Designing a minibinder against the ribonuclease VapC

The surface this binder covers on VapC, a ribonuclease from Pseudomonadota, is built mostly from helices, with adjoining loops and the ends of strands. It mixes hydrophobic side chains with charged and polar ones.

The target's sequence is: MKYLLDTNAISHALKFPAGPVGRRLFEEDADALCTSIVVVAELRFGYMRRGSERLKRDVETLVGSLDILPWESPAEWKYAELRLALERAGTPIGQMDMLIAAHALALDAVVVTANEREFAQVPGLKVENWERD

The 66-residue binder starts as: SYRELFERLRREILEEARERGMSPEAIRILEELFGEVDDDGDGDDEDDLMTVMLLAKLAYKKFRKQ

Co-folded model of the target and the binder:
């Protein structure tokens, strides 16, 4: 089973390394863990905005230890399908969340996120919240 | 204690890295990560140790794959 870590899951692990997300990351096989290039973009923006050299080091060390996967076909097909499904259901989610969900669907991966209410609205998406695991 | 776990993990990772012949740069990065923890305790010592343990283990897994 492949786990695609969302931005808030990575942030939680850095903020609370003794917490349940950090423990799960410590215990999981490295080959089971990945993240999206979209997630890395958000994390980099976050530490650039803060100007924190410590946060930059910690983010880059953690994401550098994961498989950072490119957003590529068939993610664009999954994106169009899920966006249409959400529109028809009247349950919009954030634009970045749609990109991340599409990426996970294309990889047949589980999204690891604290934002499970948003992601659960995406048909066919497997979602776990390791803060509550 | 978390200090005991930290010191054991530091020893095990660095010993294995040297036995596997990892590059001097990879070993130096791991040593720097472990060296960032102040061993003068305060109320947050557990979180600081766990942060470094998490990062060091993840970095080591990555270096091992290379």
């Amino acid at each position: 089973m492949k786990y695609l870590l969302d931005t808030n899951a990575i942030s939680h692990a850095l903020k609370f390394p003794a917490g349940p997300v950090g423990r799960r990351l410590f215990e999981e096989d490295a080959d089971a863990l990945c993240t999206s290039i979209v997630v890395v973009a958000e994390l980099r923006f976050g530490y650039m905005r803060r100007g924190s050299e410590r946060l930059k080091r910690d983010v880059e060390t953690l994401v550098g230890s994961l498989d950072i996967l490119p957003w590529e076909s068939p993610a664009e097909w999954k994106y169009a399908e899920l966006r249409l499904a959400l529109e028809r259901a009247g349950t919009p989610i954030g634009q970045m969340d749609m990109l991340i969900a599409a990426h996970a669907l294309a990889l047949d991966a589980v999204v690891v996120t604290a934002n499970e209410r948003e992601f659960a609205q995406v048909p066919g998406l497997k979602v776990e919240n390791w803060e509550r695991d | 204690s978390y200090r005991e776990l930290f010191e054991r993990l530091r020893r095990e990772i660095l010993e294995e890295a040297r036995e596997r012949g990892m590059s001097p740069e990879a070993i130096r990065i791991l040593e720097e990560l472990f060296g960032e923890v102040d061993d003068d305790g305060d109320g947050d010592d557990e979180d600081d140790l766990m942060t470094v343990m998490l990062l060091a283990k993840l970095a080591y897994k990555k270096f091992r794959k290379q």

Every structure and outcome here is computed, and none has been checked by experiment. Each step mutates the best design so far, called the template, and is compared with it. Mutations always refer to the binder.

What does p.Lys57Phe do in the binder's third helix? The design ranks better and becomes the template. The starting sequence has no reliable modelled placement on VapC, whereas Phe57 now rests against the target's Phe26. An aromatic ring probably suits this hydrophobic partner better than a charged lysine.

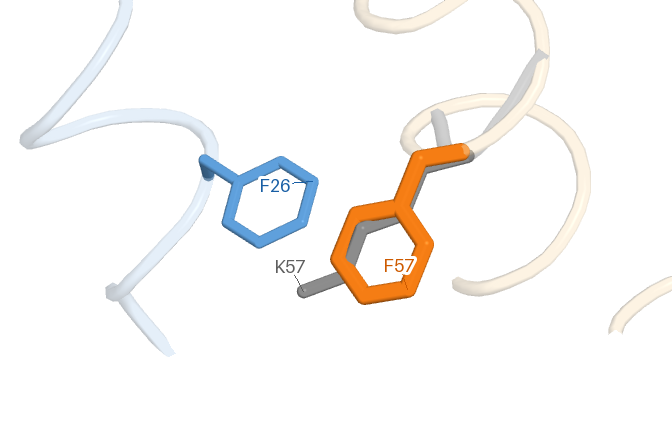
p.Lys57Phe beside the target's Phe26, with the old side chain gray, the new one orange and the target blue. Each close-up shows one of several predicted models, with close polar atoms joined by dashes; the discussion ignores those that don't recur across predictions.

How does p.Leu9Phe/p.Thr51Leu fare? It ranks far better, and both mutations are kept. In the first helix, Leu9 had no lasting contact, but Phe9 reaches the target's Phe26. In the third, Thr51 only grazed the target, while Leu51 nestles against its Leu14 and Pro17. The binder's Leu54 also gains Phe26, though its Leu55 loses Asp58. Added hydrophobic packing likely explains the gain, which belongs to the pair.

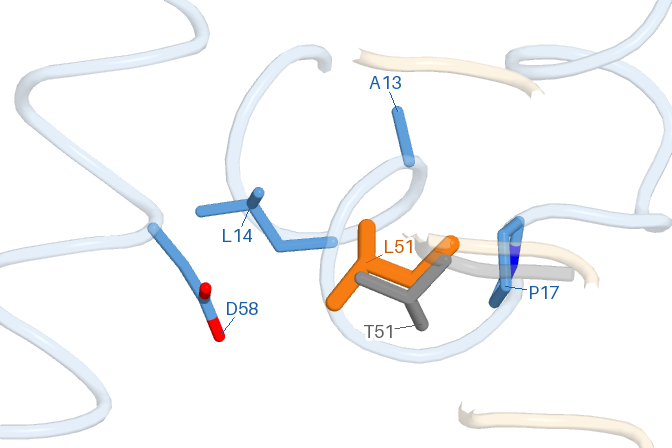
p.Thr51Leu with the target's Ala13, Leu14, Pro17 and Asp58.

What comes of p.Phe9Ile/p.Leu58His/p.Ala59Tyr/p.Lys61Phe? The predicted effect is strongly negative, and the template stands. The binder no longer settles in a dependable position. In the template, Phe9 and Leu58 lie against the target's Phe26 and Leu25, Ala59 skims Ser65, and Lys61 hydrogen-bonds to the backbone of Leu25, Phe26 and Glu28. A phenylalanine side chain cannot make those bonds, but any of the mutations could be responsible.

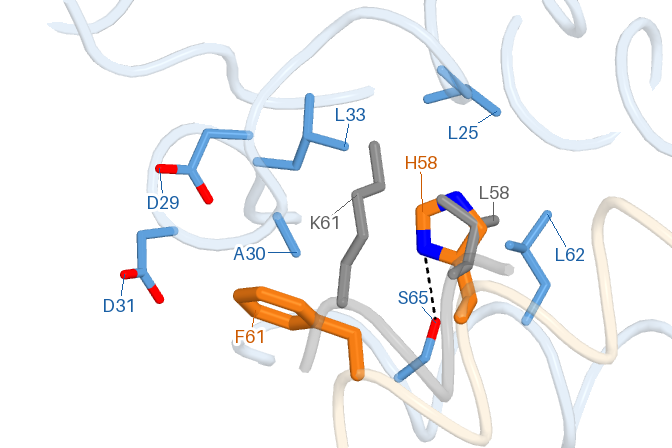
p.Leu58His and p.Lys61Phe near the target's Leu25, Ala30, Leu33 and Leu62.

And p.Leu51Met on its own? It ranks worse, so leucine stays. Both residues touch the target's Leu14 and Pro17, so the contacts don't explain the difference. Branched leucine may fit more snugly than flexible methionine.

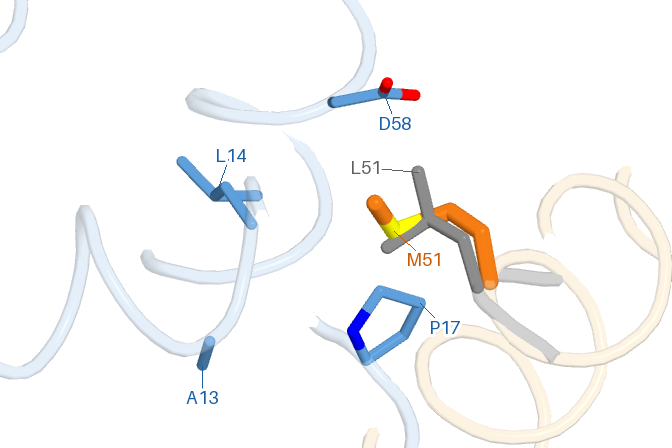
p.Leu51Met with the target's Ala13, Leu14, Pro17 and Asp58.

What happens with p.Lys65Arg, near the end of the third helix? The ranking is essentially unchanged, and the mutation is not adopted. Arginine keeps lysine's salt bridge to the target's Asp67, adds one to Asp31 and leans on Ala30. Exposed salt bridges compete with water, which may be why they add so little.

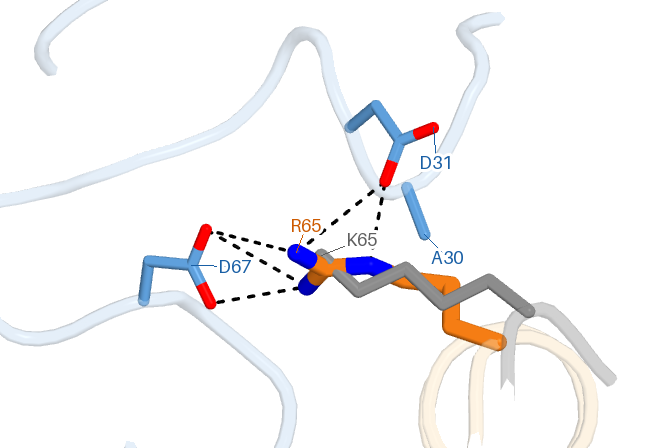
p.Lys65Arg with the target's Ala30, Asp31 and Asp67.

How does the first helix respond to p.Phe9His? The design is predicted to bind much more weakly, and Phe9 remains. Histidine holds no steady contact where phenylalanine met the target's Phe26. The binder's Leu54 loses Phe26 too, while its Lys65 picks up Ala30. The smaller, more polar ring seems a poor fit for this hydrophobic cluster.

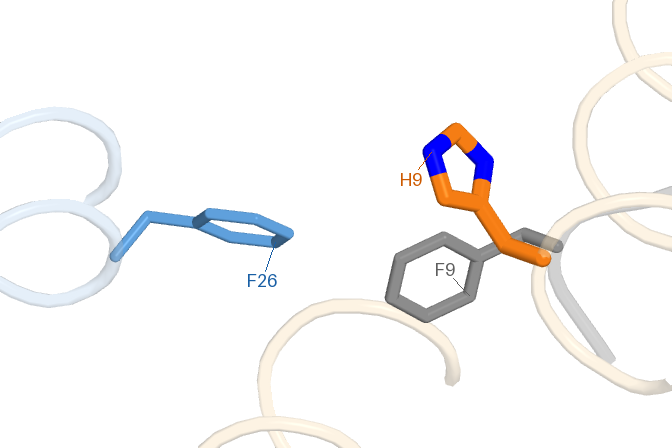
p.Phe9His beside the target's Phe26.

What about p.Glu36Phe in the second helix? The predicted effect is positive, making this the new template. Glu36 both lay against the target's Arg57 and formed a salt bridge with it, and Phe36 keeps only the packing. A ring can cover arginine's long, flat-tipped side chain, which may be worth more here than the charge pair.

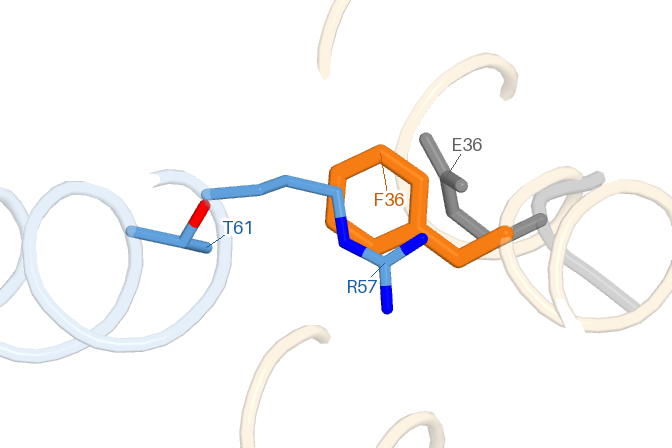
p.Glu36Phe with the target's Arg57 and Thr61.

Where does p.Asp40Trp/p.Phe57Ile/p.Lys62Ala/p.Lys65Ile lead? To a far worse ranking, and the set is dropped. Trp40, in a binder loop, touches the target's Arg54, Arg57 and Asp58, but gives up aspartate's salt bridges to both arginines. Ala62 loses a hydrogen bond to the target's Gly64 backbone, and Ile65 loses the bridge to Asp67. Ile57 still meets Phe26, without a ring. The lost polar contacts are plausible causes, though none is tested alone.

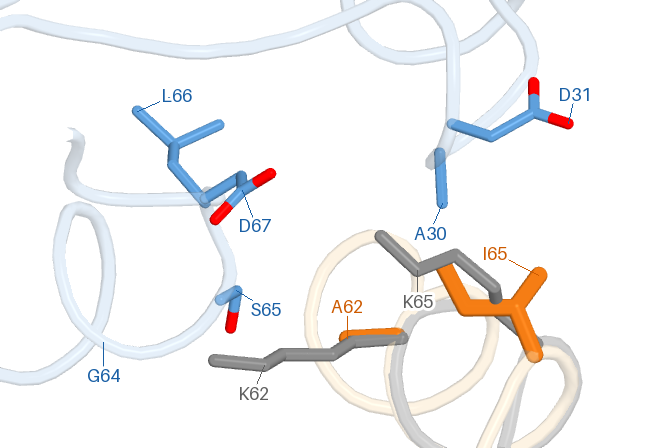
p.Lys62Ala and p.Lys65Ile near the target's Ala30, Asp31, Gly64, Ser65 and Asp67.

How does the third helix take p.Asp47Trp/p.Asp48Trp/p.Leu51Asn/p.Leu54Met? The variant ranks far worse and is discarded. It has no reliable bound position. Asp47 only brushed the target's Pro17, but Asp48 formed a salt bridge with Arg54, and the two leucines covered Leu14, Pro17 and Phe26. Removing that charge and putting polar asparagine on a hydrophobic patch could both hurt.

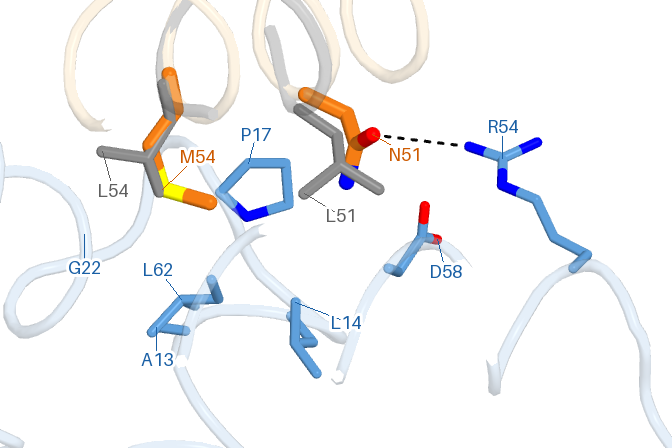
p.Leu54Met and p.Leu51Asn near the target's Leu14, Pro17, Gly22 and Leu62.

What is the effect of p.Phe36Glu/p.Phe57Met? Strongly negative in the prediction, so both phenylalanines stay. Glu36 restores the salt bridge to the target's Arg57, and Met57 still touches Phe26. The reversal at 36 undoes an earlier gain, but the size of the drop suggests that losing the ring at 57 also costs something.

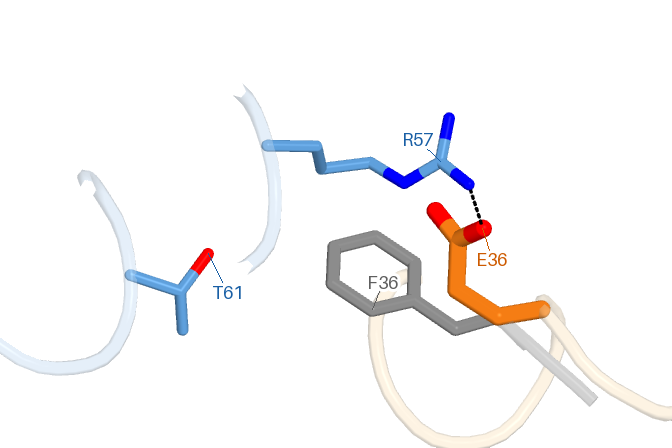
p.Phe36Glu with the target's Arg57 and Thr61.

How does p.Leu54Ser compare? It is predicted to bind far more weakly, and the template keeps Leu54. Leucine spans the target's Pro17 and Phe26, while serine hardly reaches Pro17. The small, polar side chain probably leaves a gap in the hydrophobic contact.

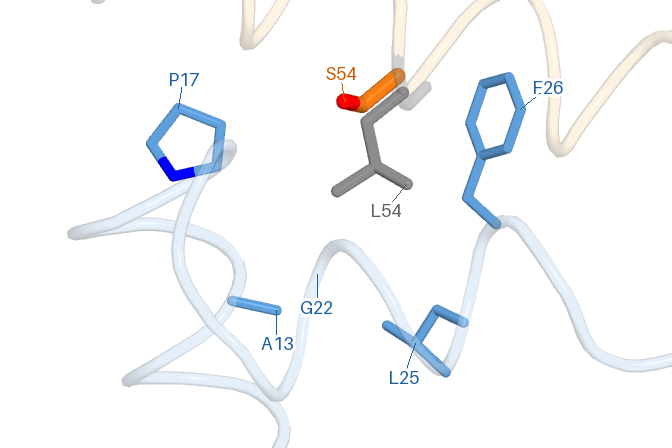
p.Leu54Ser near the target's Pro17, Gly22, Leu25 and Phe26.

What does p.Lys65Arg do now that Phe36 is present? Again the ranking holds level, and lysine stays. Arginine bridges the target's Asp31 as well as Asp67 and touches Ala30, while the binder's Leu55 regains Asp58. Either positive side chain appears to serve.

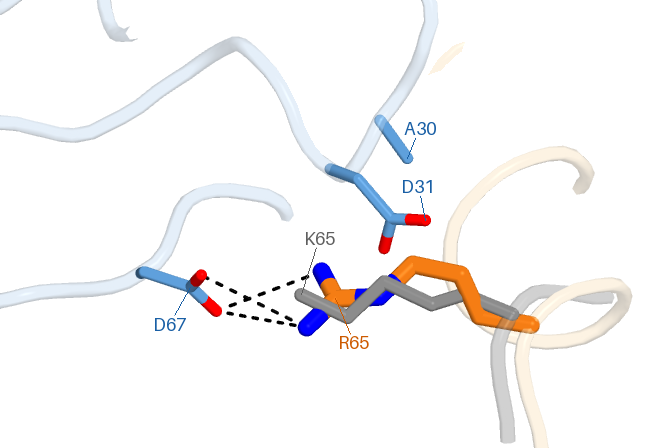
p.Lys65Arg beside the target's Ala30, Asp31 and Asp67.

And the combination p.Met50Ala/p.Lys62His/p.Phe63Leu/p.Lys65Arg? This design is predicted to bind more tightly and takes over as the template. Ala50 keeps the target's Pro17 but lets go of Ala18. His62 hydrogen-bonds to the backbone of the target's Ser65, where lysine used Gly64. Arg65 bridges Asp31 and Asp67, and position 63 makes no stable contact before or after. Elsewhere, the binder's Phe36 gains Thr61 and Leu55 gains Asp58, while Leu54 loses Phe26. Since Arg65 alone was neutral, the gain probably needs at least one of the other mutations.

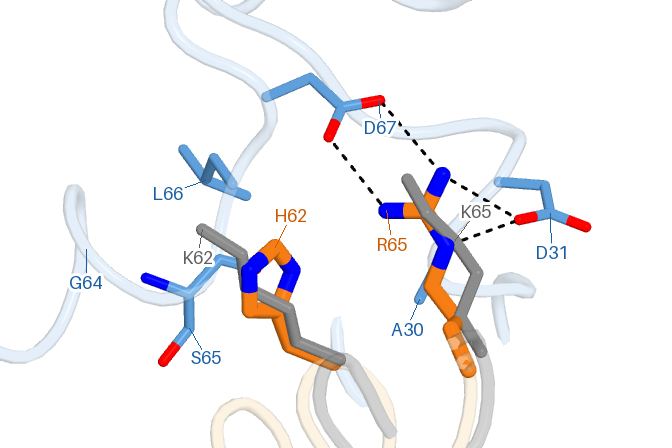
p.Lys62His and p.Lys65Arg near the target's Asp31, Gly64, Ser65 and Asp67.

What follows from p.Leu51Trp/p.Lys61Thr? The design ranks far worse and is set aside. No convincing bound arrangement emerges. Tryptophan may be too bulky for leucine's place against the target's Leu14 and Pro17, and threonine is likely too short for lysine's backbone hydrogen bonds. The two effects cannot be separated.

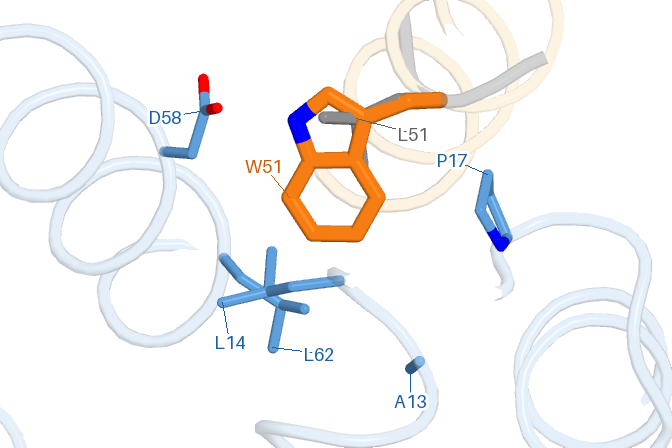
p.Leu51Trp, laid onto the template's pose, near the target's Leu14, Pro17, Asp58 and Leu62.

How does the second helix respond to p.Leu30Ile/p.Asp39Gln? The predicted effect is neutral, and neither mutation is retained. Position 30 has no steady target contact in either form. Gln39 hydrogen-bonds to the target's Arg57, which Asp39 only grazed, and the binder's Leu54 recovers Phe26. These additions bring no clear benefit.

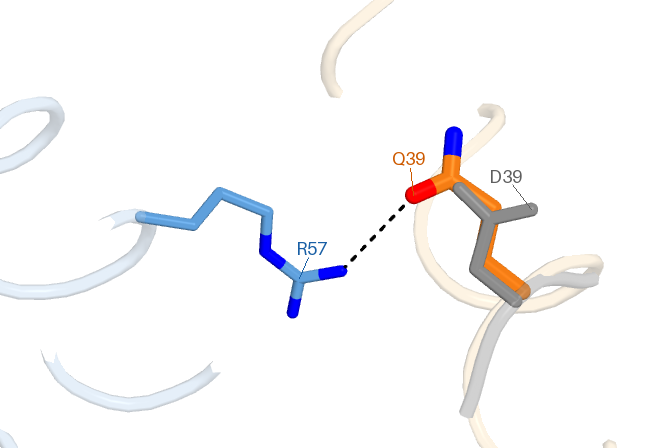
p.Asp39Gln beside the target's Arg57.

What does p.Arg8Ala do in the first helix? It ranks about the same, leaving the template as it is. Neither side chain engages the target, which likely explains the indifference.

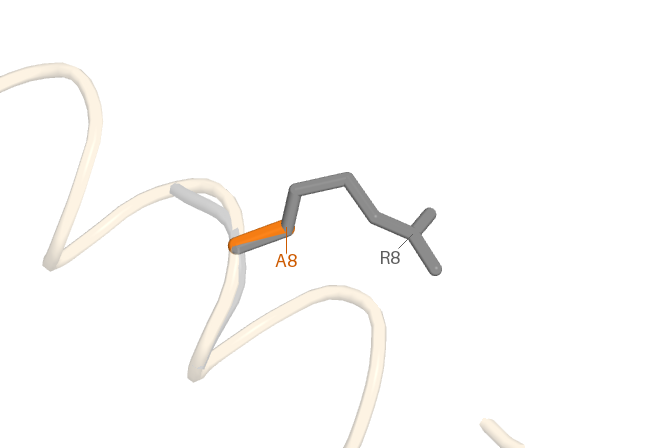
p.Arg8Ala, with no target residue close enough to be drawn.

What about p.Asp39Glu/p.Ala59Asn? The ranking barely moves, and the pair is not carried forward. Glu39 reaches a salt bridge with the target's Arg57. Ala59 bonded to the target's Ser65 through its backbone, whereas Asn59 rests on Ser65 and bonds to the backbone of Thr61. The binder's Leu51 also gains Asp58. The new polar contacts may only replace bonds to water.

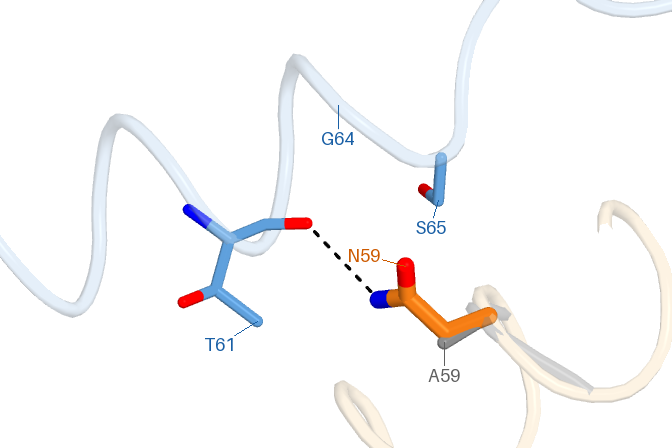
p.Ala59Asn with the target's Thr61, Gly64 and Ser65.

The best design overall carries p.Leu9Phe/p.Glu36Phe/p.Met50Ala/p.Thr51Leu/p.Lys57Phe/p.Lys62His/p.Phe63Leu/p.Lys65Arg. It ranks far better than the start, and its interface is predicted with confidence.

Its sequence is: SYRELFERFRREILEEARERGMSPEAIRILEELFGFVDDDGDGDDEDDLALVMLLAFLAYKHLRRQ

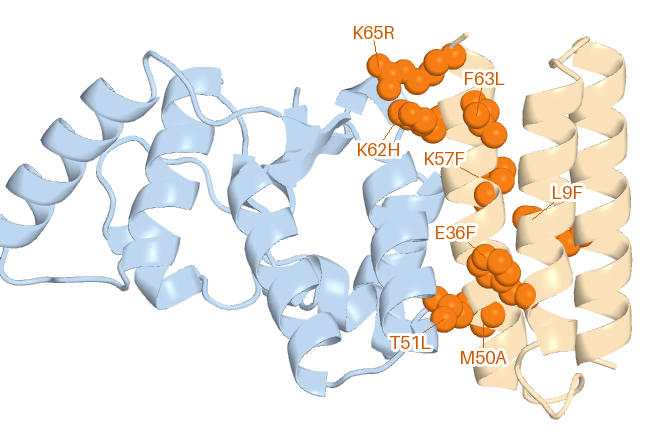
The whole complex, with the target pale blue, the binder pale orange and side chains that differ from the start as orange spheres.

The predictions favor a binder that covers the target's hydrophobic patch closely. Phenylalanines at binder positions 9 and 57 meet the target's Phe26, leucines at 51 and 54 cover its Leu14 and Pro17, and Leu58 sits on its Leu25. Nearby, Phe36 is preferred to glutamate against the target's Arg57.

Around that core, the favored design keeps Asp40 and Asp48 facing the target's arginines, Lys61 and His62 bonding to its backbone, and a positive residue at 65 near its Asp67. The evidence for these is less direct, since they were mostly changed in groups. The models argue against histidine at 9, serine at 54 and methionine at 51, and against removing several polar anchors at once. Extra polar contacts at 39, 59 and 65 bring little predicted gain.